Student: The target is a bacterial ArsR family transcriptional regulator: MNDQCCQIFHALGDKTRLKILELLKEKEICVTDICTHFDMTQPSISHHLDILKRAGLVSSEKRGREVYYTFKKDILVECCGKQFSVFDLALKPK

The starting nanobody, numbered sequentially rather than by an antibody scheme, is: QVQLQESGGGLVQPGGSLRLSCAASGTDFIIIVMGWYRQAPGKERELVASILGSLLTKYAESVEGRFTISRDNVKNTLYLQMNSLKPEDTAMYYCRDEFSGSWGQGTQVTVSS

Predicted complex (target, then binder):
């Protein structure tokens, strides 16, 4: 497993980060809207988003007063295909 | 170490539906990659569906469009919704933790008229 894949699986080992990615599966979402799905402070959510961003799983873009996050699914697909043969081909997002 | 327990199997008529569950215990870690397999009498165990978290899924061609794999991200619980069941879906169904290689004990699904 390469260093990028190690960072990815480390980032996926948390319930909050999995839920954040689930919310981002179909569309980009601003940090304010992400926070509405959790009983957590915005700094705590931002910490999780930073971990995901360092792993390459999300990207961010400032739009006015909001920061929008996008799930980088292709990175996850590539890593999973290399690590697990059960995922070595096509993705089917839910 | 990891303990997997399937449930929800049974006898159904063709065209019917069943929902299988796989509960995981014996670990505090999220079991991130899991799969459902099945084994019919006289055949080798085959992959039916796999999932990473709730993020990525894959299906065997024979069940695509009819079966849906899912999981609860808060619990280590894996599900398989089986619709439009056919006699050829008759098998013992097993869940597997793909990272550790651990198997459950299986649950029988029988589809007959």
């Amino acid at each position: 497993m390469n260093d990028q894949c190690c960072q990815i699986f480390h980032a996926l080992g948390d319930k909050t980060r999995l839920k954040i990615l689930e919310l981002l599966k179909e569309k980009e979402i601003c940090v304010t809207d992400i926070c509405t799905h959790f009983d957590m402070t915005q700094p705590s959510i931002s910490h999780h988003l930073d971990i995901l961003k360092r792993a390459g799983l999300v990207s961010s873009e400032k739009r006015g007063r909001e920061v929008y996050y996008t799930f980088k699914k292709d990175i996850l697909v590539e890593c999973c295909g290399k690590q697990f043969s059960v995922f070595d081909l096509a993705l089917k997002p839910k | 170490q990891v303990q997997l327990q399937e449930s929800g199997g049974g006898l159904v008529q063709p065209g019917g539906s069943l929902r299988l569950s796989c509960a995981a215990s014996g670990t505090d870690f999220i079991i991130i990659v899991m799969g459902w397999y099945r084994q019919a009498p006289g055949k080798e165990r085959e992959l039916v569906a796999s999932i990473l978290g709730s993020l990525l899924t894959k299906y065997a061609e024979s069940v695509e469009g009819r079966f849906t794999i899912s999981r609860d991200n808060v619990k280590n619980t894996l599900y398989l919704q089986m619709n439009s069941l056919k006699p050829e879906d008759t098998a013992m169904y097993y869940c597997r933790d793909e990272f550790s290689g651990s198997w459950g004990q299986g649950t029988q699904v029988t589809v007959s008229s």

Where do they meet?

Tutor: Mostly on target helices. The binder's CDR1 covers target L12 and L18, CDR2 reaches L21, L76 and C80, and CDR3 meets F84 and V86. All structures and outcomes here are computed, and no experiment supports them.

Student: Each candidate is compared with the best design so far, the template. What about I51V+E98I? Binder I51 grazes target F87, and E98 rests on target V86.

Tutor: Predicted binding is essentially unchanged, so the template stays. I98 still meets target V86, suggesting that this contact needs no charge.

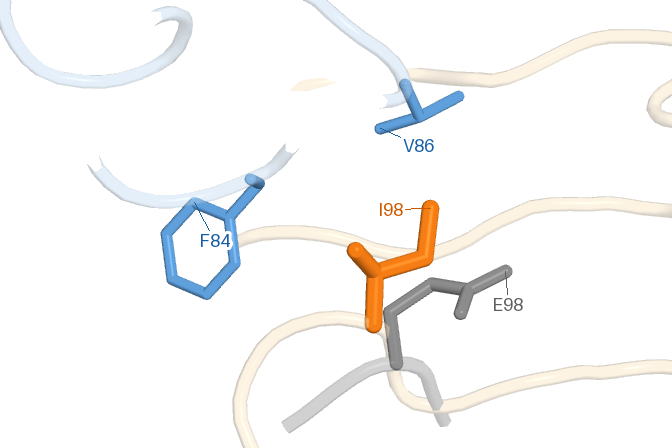
E98I beside target F84 and V86, with the old side chain gray, the new one orange and target residues blue. Dashes in these pictures mark polar contacts in a single prediction; the text counts only contacts that most of the models share.

Student: And I32A+I51M+L56P? I32 touches target L12 and L18, I51 grazes target F87, and L56 covers target L76, V77 and C80.

Tutor: The predicted effect is strongly negative, with no reliable placement of the binder. Alanine and proline may strip hydrophobic cover from two patches.

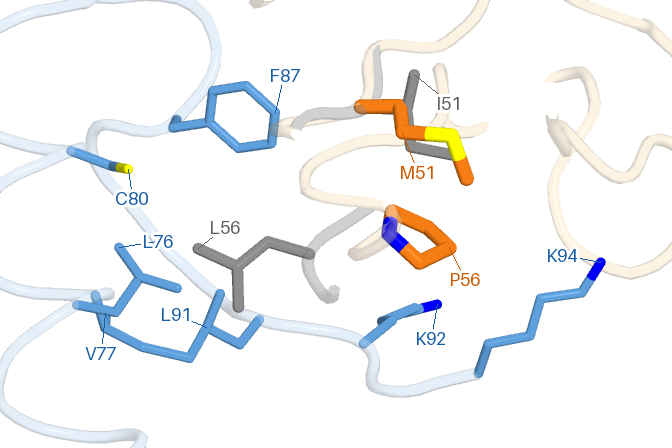
L56P and I51M laid onto the template's pose, near target L76, V77, C80 and F87.

Student: What of S50P+K58Y in CDR2? S50 touches target V86 and F87, hydrogen-bonding to the V86 backbone; K58 only brushes those two and L89.

Tutor: The modelled interface improves, and this becomes the template. P50 keeps the packing without the hydrogen bond, and Y58 meets target A90. Less polar side chains probably suit this greasy patch, though neither substitution is tested alone.

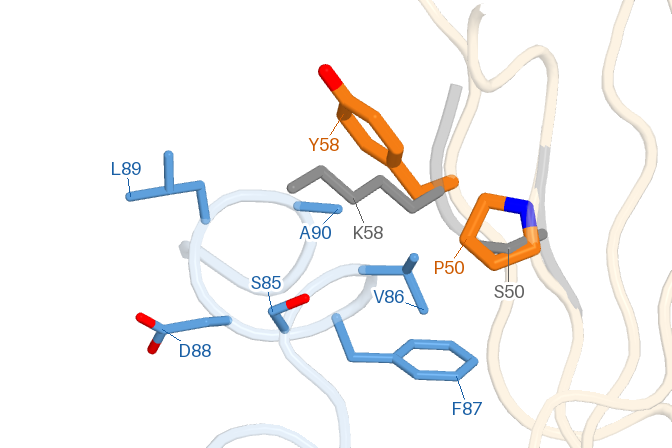
K58Y and S50P near target V86, F87, L89 and A90.

Student: How does L55M+E98N+F99L fare? L55 contacts target L21, E22, K25 and L76; E98, target F84 and V86; F99, target M1, F9 and F84.

Tutor: It is predicted to bind far worse. No dependable complex emerges, so contacts cannot explain why.

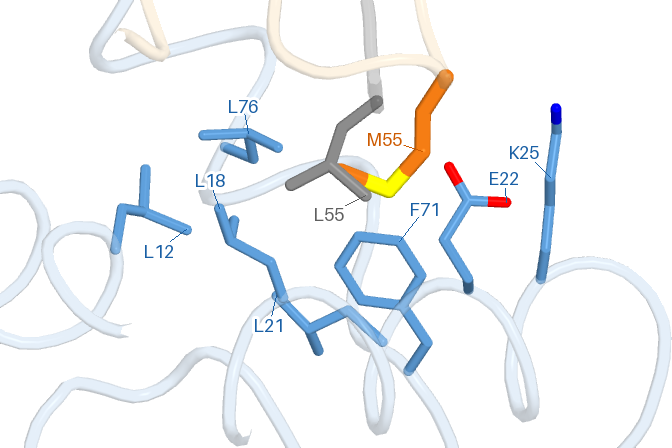
L55M among target L21, E22, K25 and L76.

Student: And Y58I+E98D+S100Y? Y58 meets target A90, E98 meets target F84 and V86, and S100 has no stable partner.

Tutor: The calculation strongly disfavors it and leaves the pose uncertain. The shorter I58 and D98 might fall short of their partners.

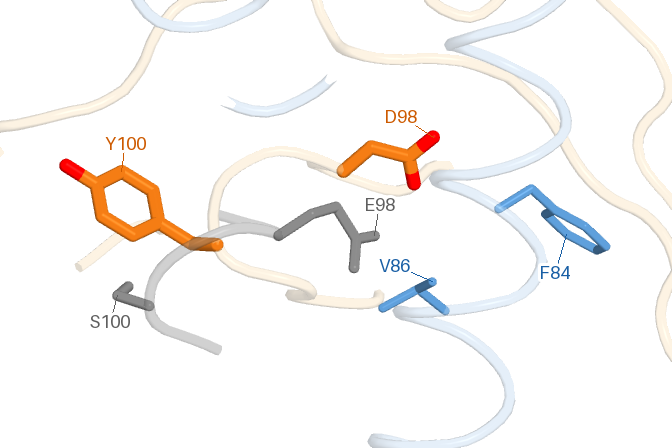
E98D and S100Y near target F84 and V86.

Student: What about I32Q+S54K+E98Y? I32 touches target L12, S54 hydrogen-bonds to target E22 and K25, and E98 touches target F84 and V86.

Tutor: Predicted binding is greatly reduced, without a credible pose. Polar glutamine may be a poor neighbor for target L12.

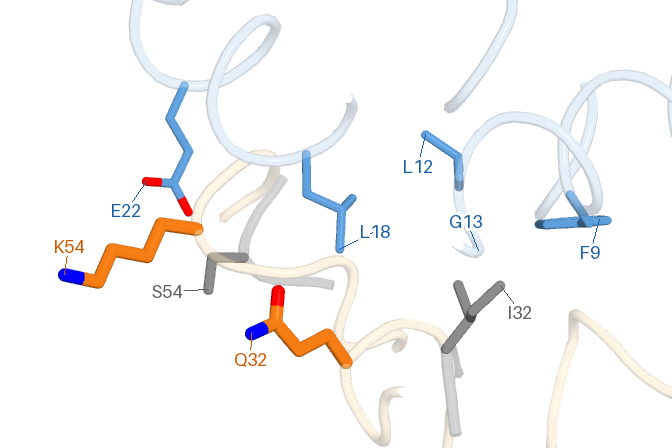
S54K and I32Q near target L12, L18 and E22.

Student: And I32T+V33I, in CDR1? I32 sits against target L12, and V33 against target F84 and F87.

Tutor: The modelled interface deteriorates sharply, leaving no trustworthy arrangement. Threonine's polarity or isoleucine's extra bulk could be responsible.

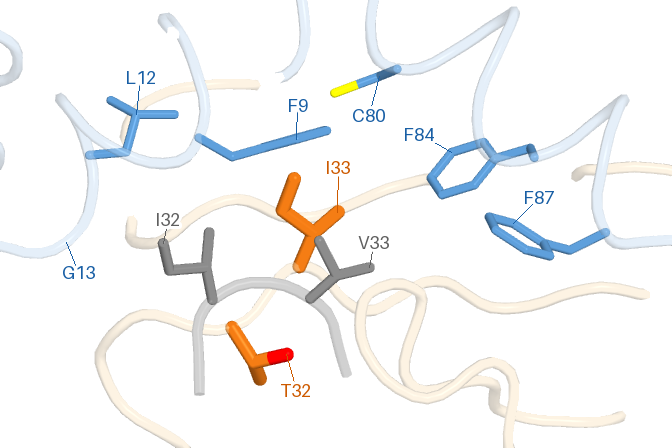
V33I and I32T near target L12, F84 and F87.

Student: What does V33F+P50W+F99D do? V33 contacts target F84 and F87; P50, target V86 and F87; F99, target M1, F9 and F84.

Tutor: Its predicted effect is heavily negative, and placement is unreliable. Two large rings may crowd the target's aromatic cluster, while aspartate brings it an unpaired charge.

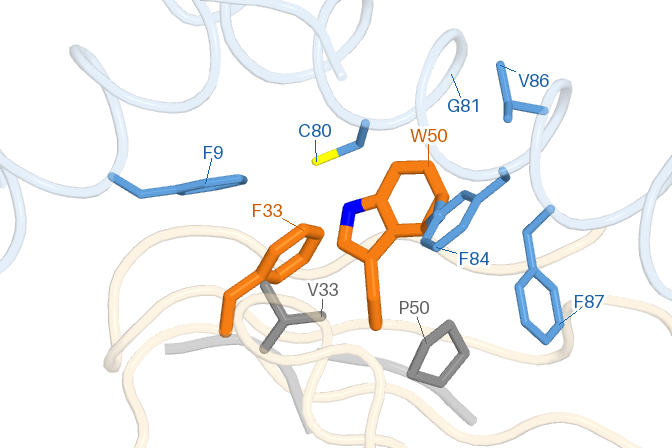
P50W and V33F near target F84, V86 and F87.

Student: And S54I+L55K+Y58R? S54 bonds to target E22 and K25, L55 lies between target L21 and L76, and Y58 meets target A90.

Tutor: This is strongly disfavored by the calculation, which finds no convincing pose. Positive charges plausibly sit badly on these hydrophobic spots.

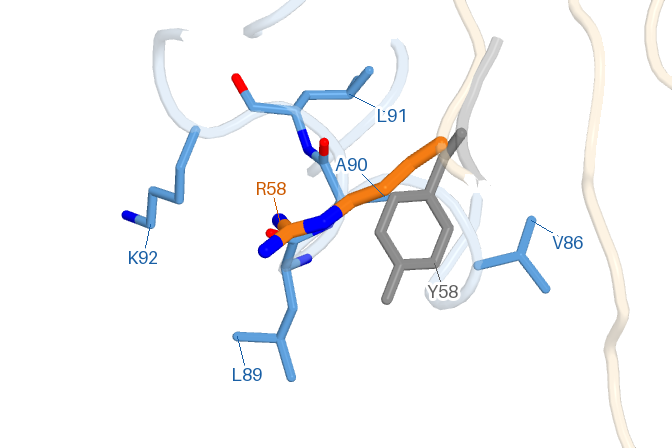
Y58R laid onto the template's pose, near target V86, L89 and A90.

Student: How about L55N+L56W+E98G? L55 touches target L21 and L76; L56, target K73, L76, V77 and C80; E98, target F84 and V86.

Tutor: It is predicted to bind much worse, with no settled complex. Asparagine and glycine probably sacrifice packing, and tryptophan may not fit.

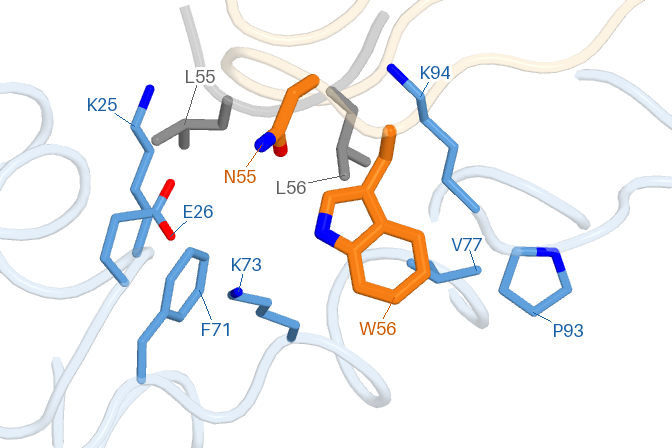
L56W and L55N near target K25, F71, K73 and V77.

Student: And L56F+Y58F? L56 lies along the target helix around V77, and Y58 touches target A90.

Tutor: Predicted binding is sharply reduced, and the pose is doubtful. Both replacements are hydrophobic, so leucine's shape or tyrosine's hydroxyl may matter.

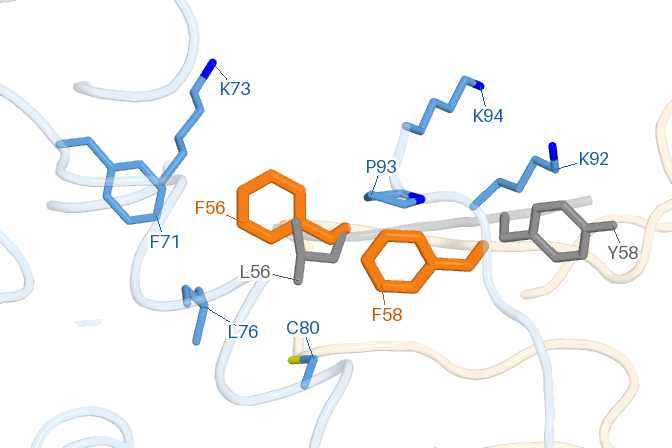
L56F and Y58F near target K73, L76 and C80.

Student: What of I30D+V33I+E98F? I30 contacts target D14, K15 and L18; V33, target F84 and F87; E98, target F84 and V86.

Tutor: The modelled interface deteriorates badly, giving no reliable contacts. Aspartate could repel target D14 and lose the packing against L18.

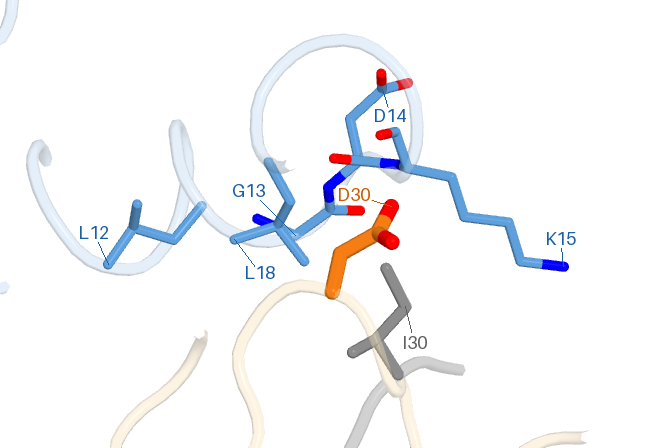
I30D laid onto the template's pose, near target D14, K15 and L18.

Student: And I30W+I51Y? I30 has those same partners, while I51 skims target F87.

Tutor: The predicted effect is very negative, with the binder's position unresolved. The rings may be too large for the interface or the binder's own fold.

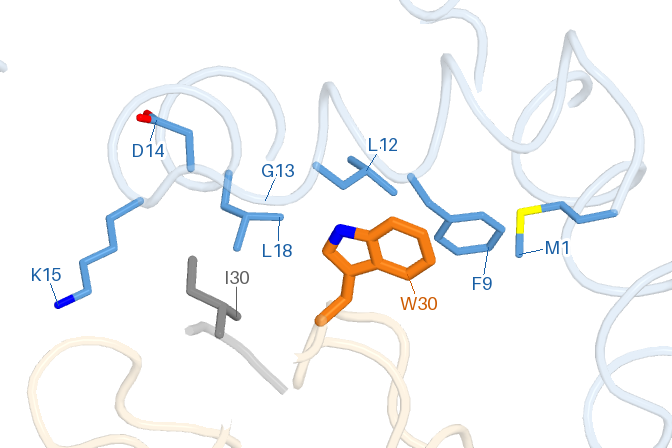
I30W laid onto the template's pose, near target D14, K15 and L18.

Student: What about P50Y+L52W+Y58W? P50 touches target V86 and F87; L52, target F9, L76 and C80; Y58, target A90.

Tutor: The calculation heavily disfavors it and yields no firm pose. Three enlarged side chains may overfill the CDR2 face.

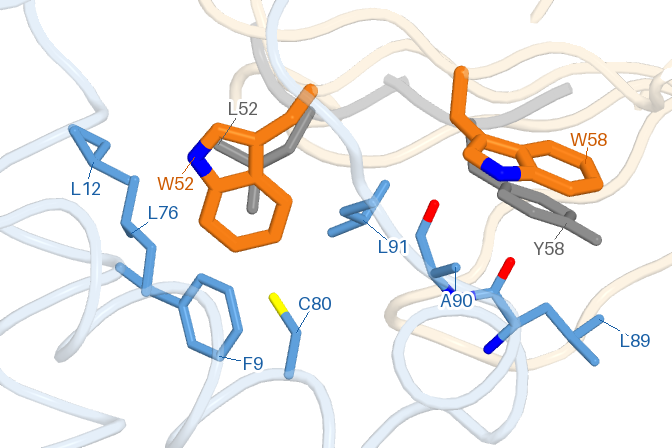
L52W and Y58W near target F9, L76, C80 and A90.

Student: And V33I+P50S+F99M? V33 contacts target F84 and F87; P50, target V86 and F87; F99, target M1, F9 and F84.

Tutor: It is predicted to bind worse. I33 gains target F9, but S50 loses target V86, M99 loses target M1, and binder L52, L55 and L56 also shed contacts. CDR2 may be seated less snugly.

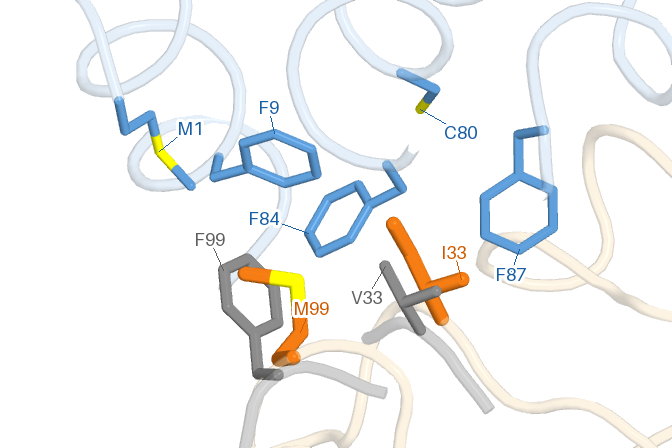
V33I and F99M near target M1, F9, F84 and F87.

Student: How does F29E+L52V+F99M fare? F29 has no stable partner; L52 touches target F9, L76 and C80; F99, target M1, F9 and F84.

Tutor: Predicted binding is improved, making this the template. V52 trades target F9 for F87, M99 keeps only target F84, L56 loses target C80, and E29 finds no steady partner. These contacts do not readily explain the gain.

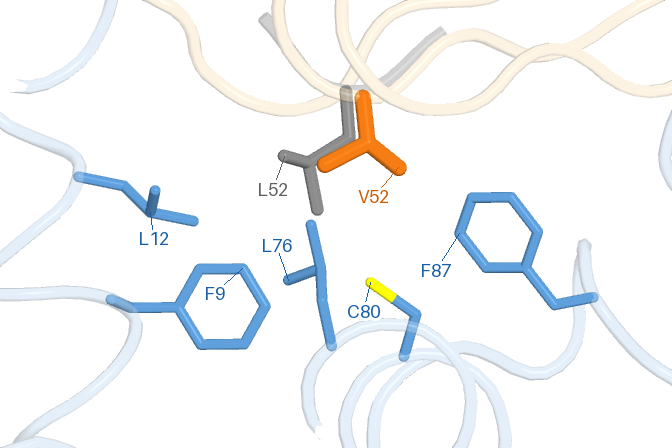
L52V among target F9, L76, C80 and F87.

Student: And G53A+S54K+T57S? G53 has no stable partner, S54 touches target E22 and bonds through its backbone to target K25, and T57 shares a backbone hydrogen bond with target K94.

Tutor: It is favored by the calculation and becomes the template. A53 reaches target L18, K54 keeps both interactions, and M99 regains target F9, although binder S57 and Y59 let go of target K94. The added methyl group, or lysine's charge beside target E22, may outweigh that loss.

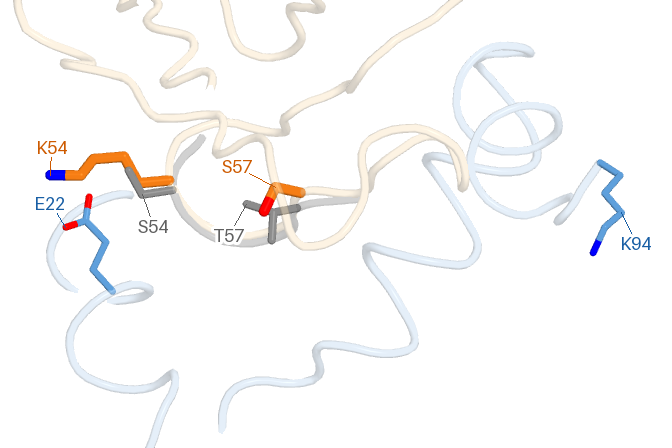
S54K and T57S with target E22 and K94.

Student: Which design is best overall?

Tutor: That one, carrying F29E+S50P+L52V+G53A+S54K+T57S+K58Y+F99M. It is predicted to bind far better than the start, and its modelled interface is confident: QVQLQESGGGLVQPGGSLRLSCAASGTDEIIIVMGWYRQAPGKERELVAPIVAKLLSYYAESVEGRFTISRDNVKNTLYLQMNSLKPEDTAMYYCRDEMSGSWGQGTQVTVSS

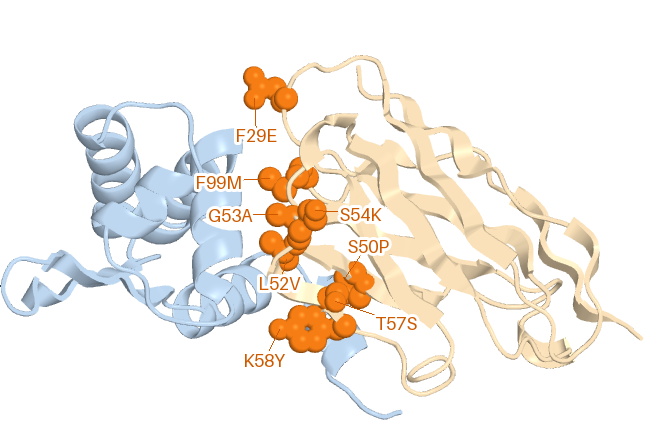
The final complex, with the target pale blue, the binder pale orange and side chains that differ from the start as orange spheres.

Student: So what does this target want from a binder?

Tutor: The predictions favor a closely fitted, mostly aliphatic face. Binder I30 and A53 cover target L18, while I32, V33 and M99 cover target F9, L12 and F84. Binder V52, L55 and L56 gather around target L76. Framework L47, P50 and the aromatic Y58 cover the target stretch from V86 to A90. Charge appears acceptable at binder K54, beside target E22, and at E98, where isoleucine also seems tolerated.

They disfavor candidates that put polar or charged residues at binder positions 30, 32 or 55, or large rings at 30, 33, 50, 52 or 56. Because substitutions always come in groups, these are trends rather than verdicts on single residues: keep the central contacts hydrophobic and modest in size.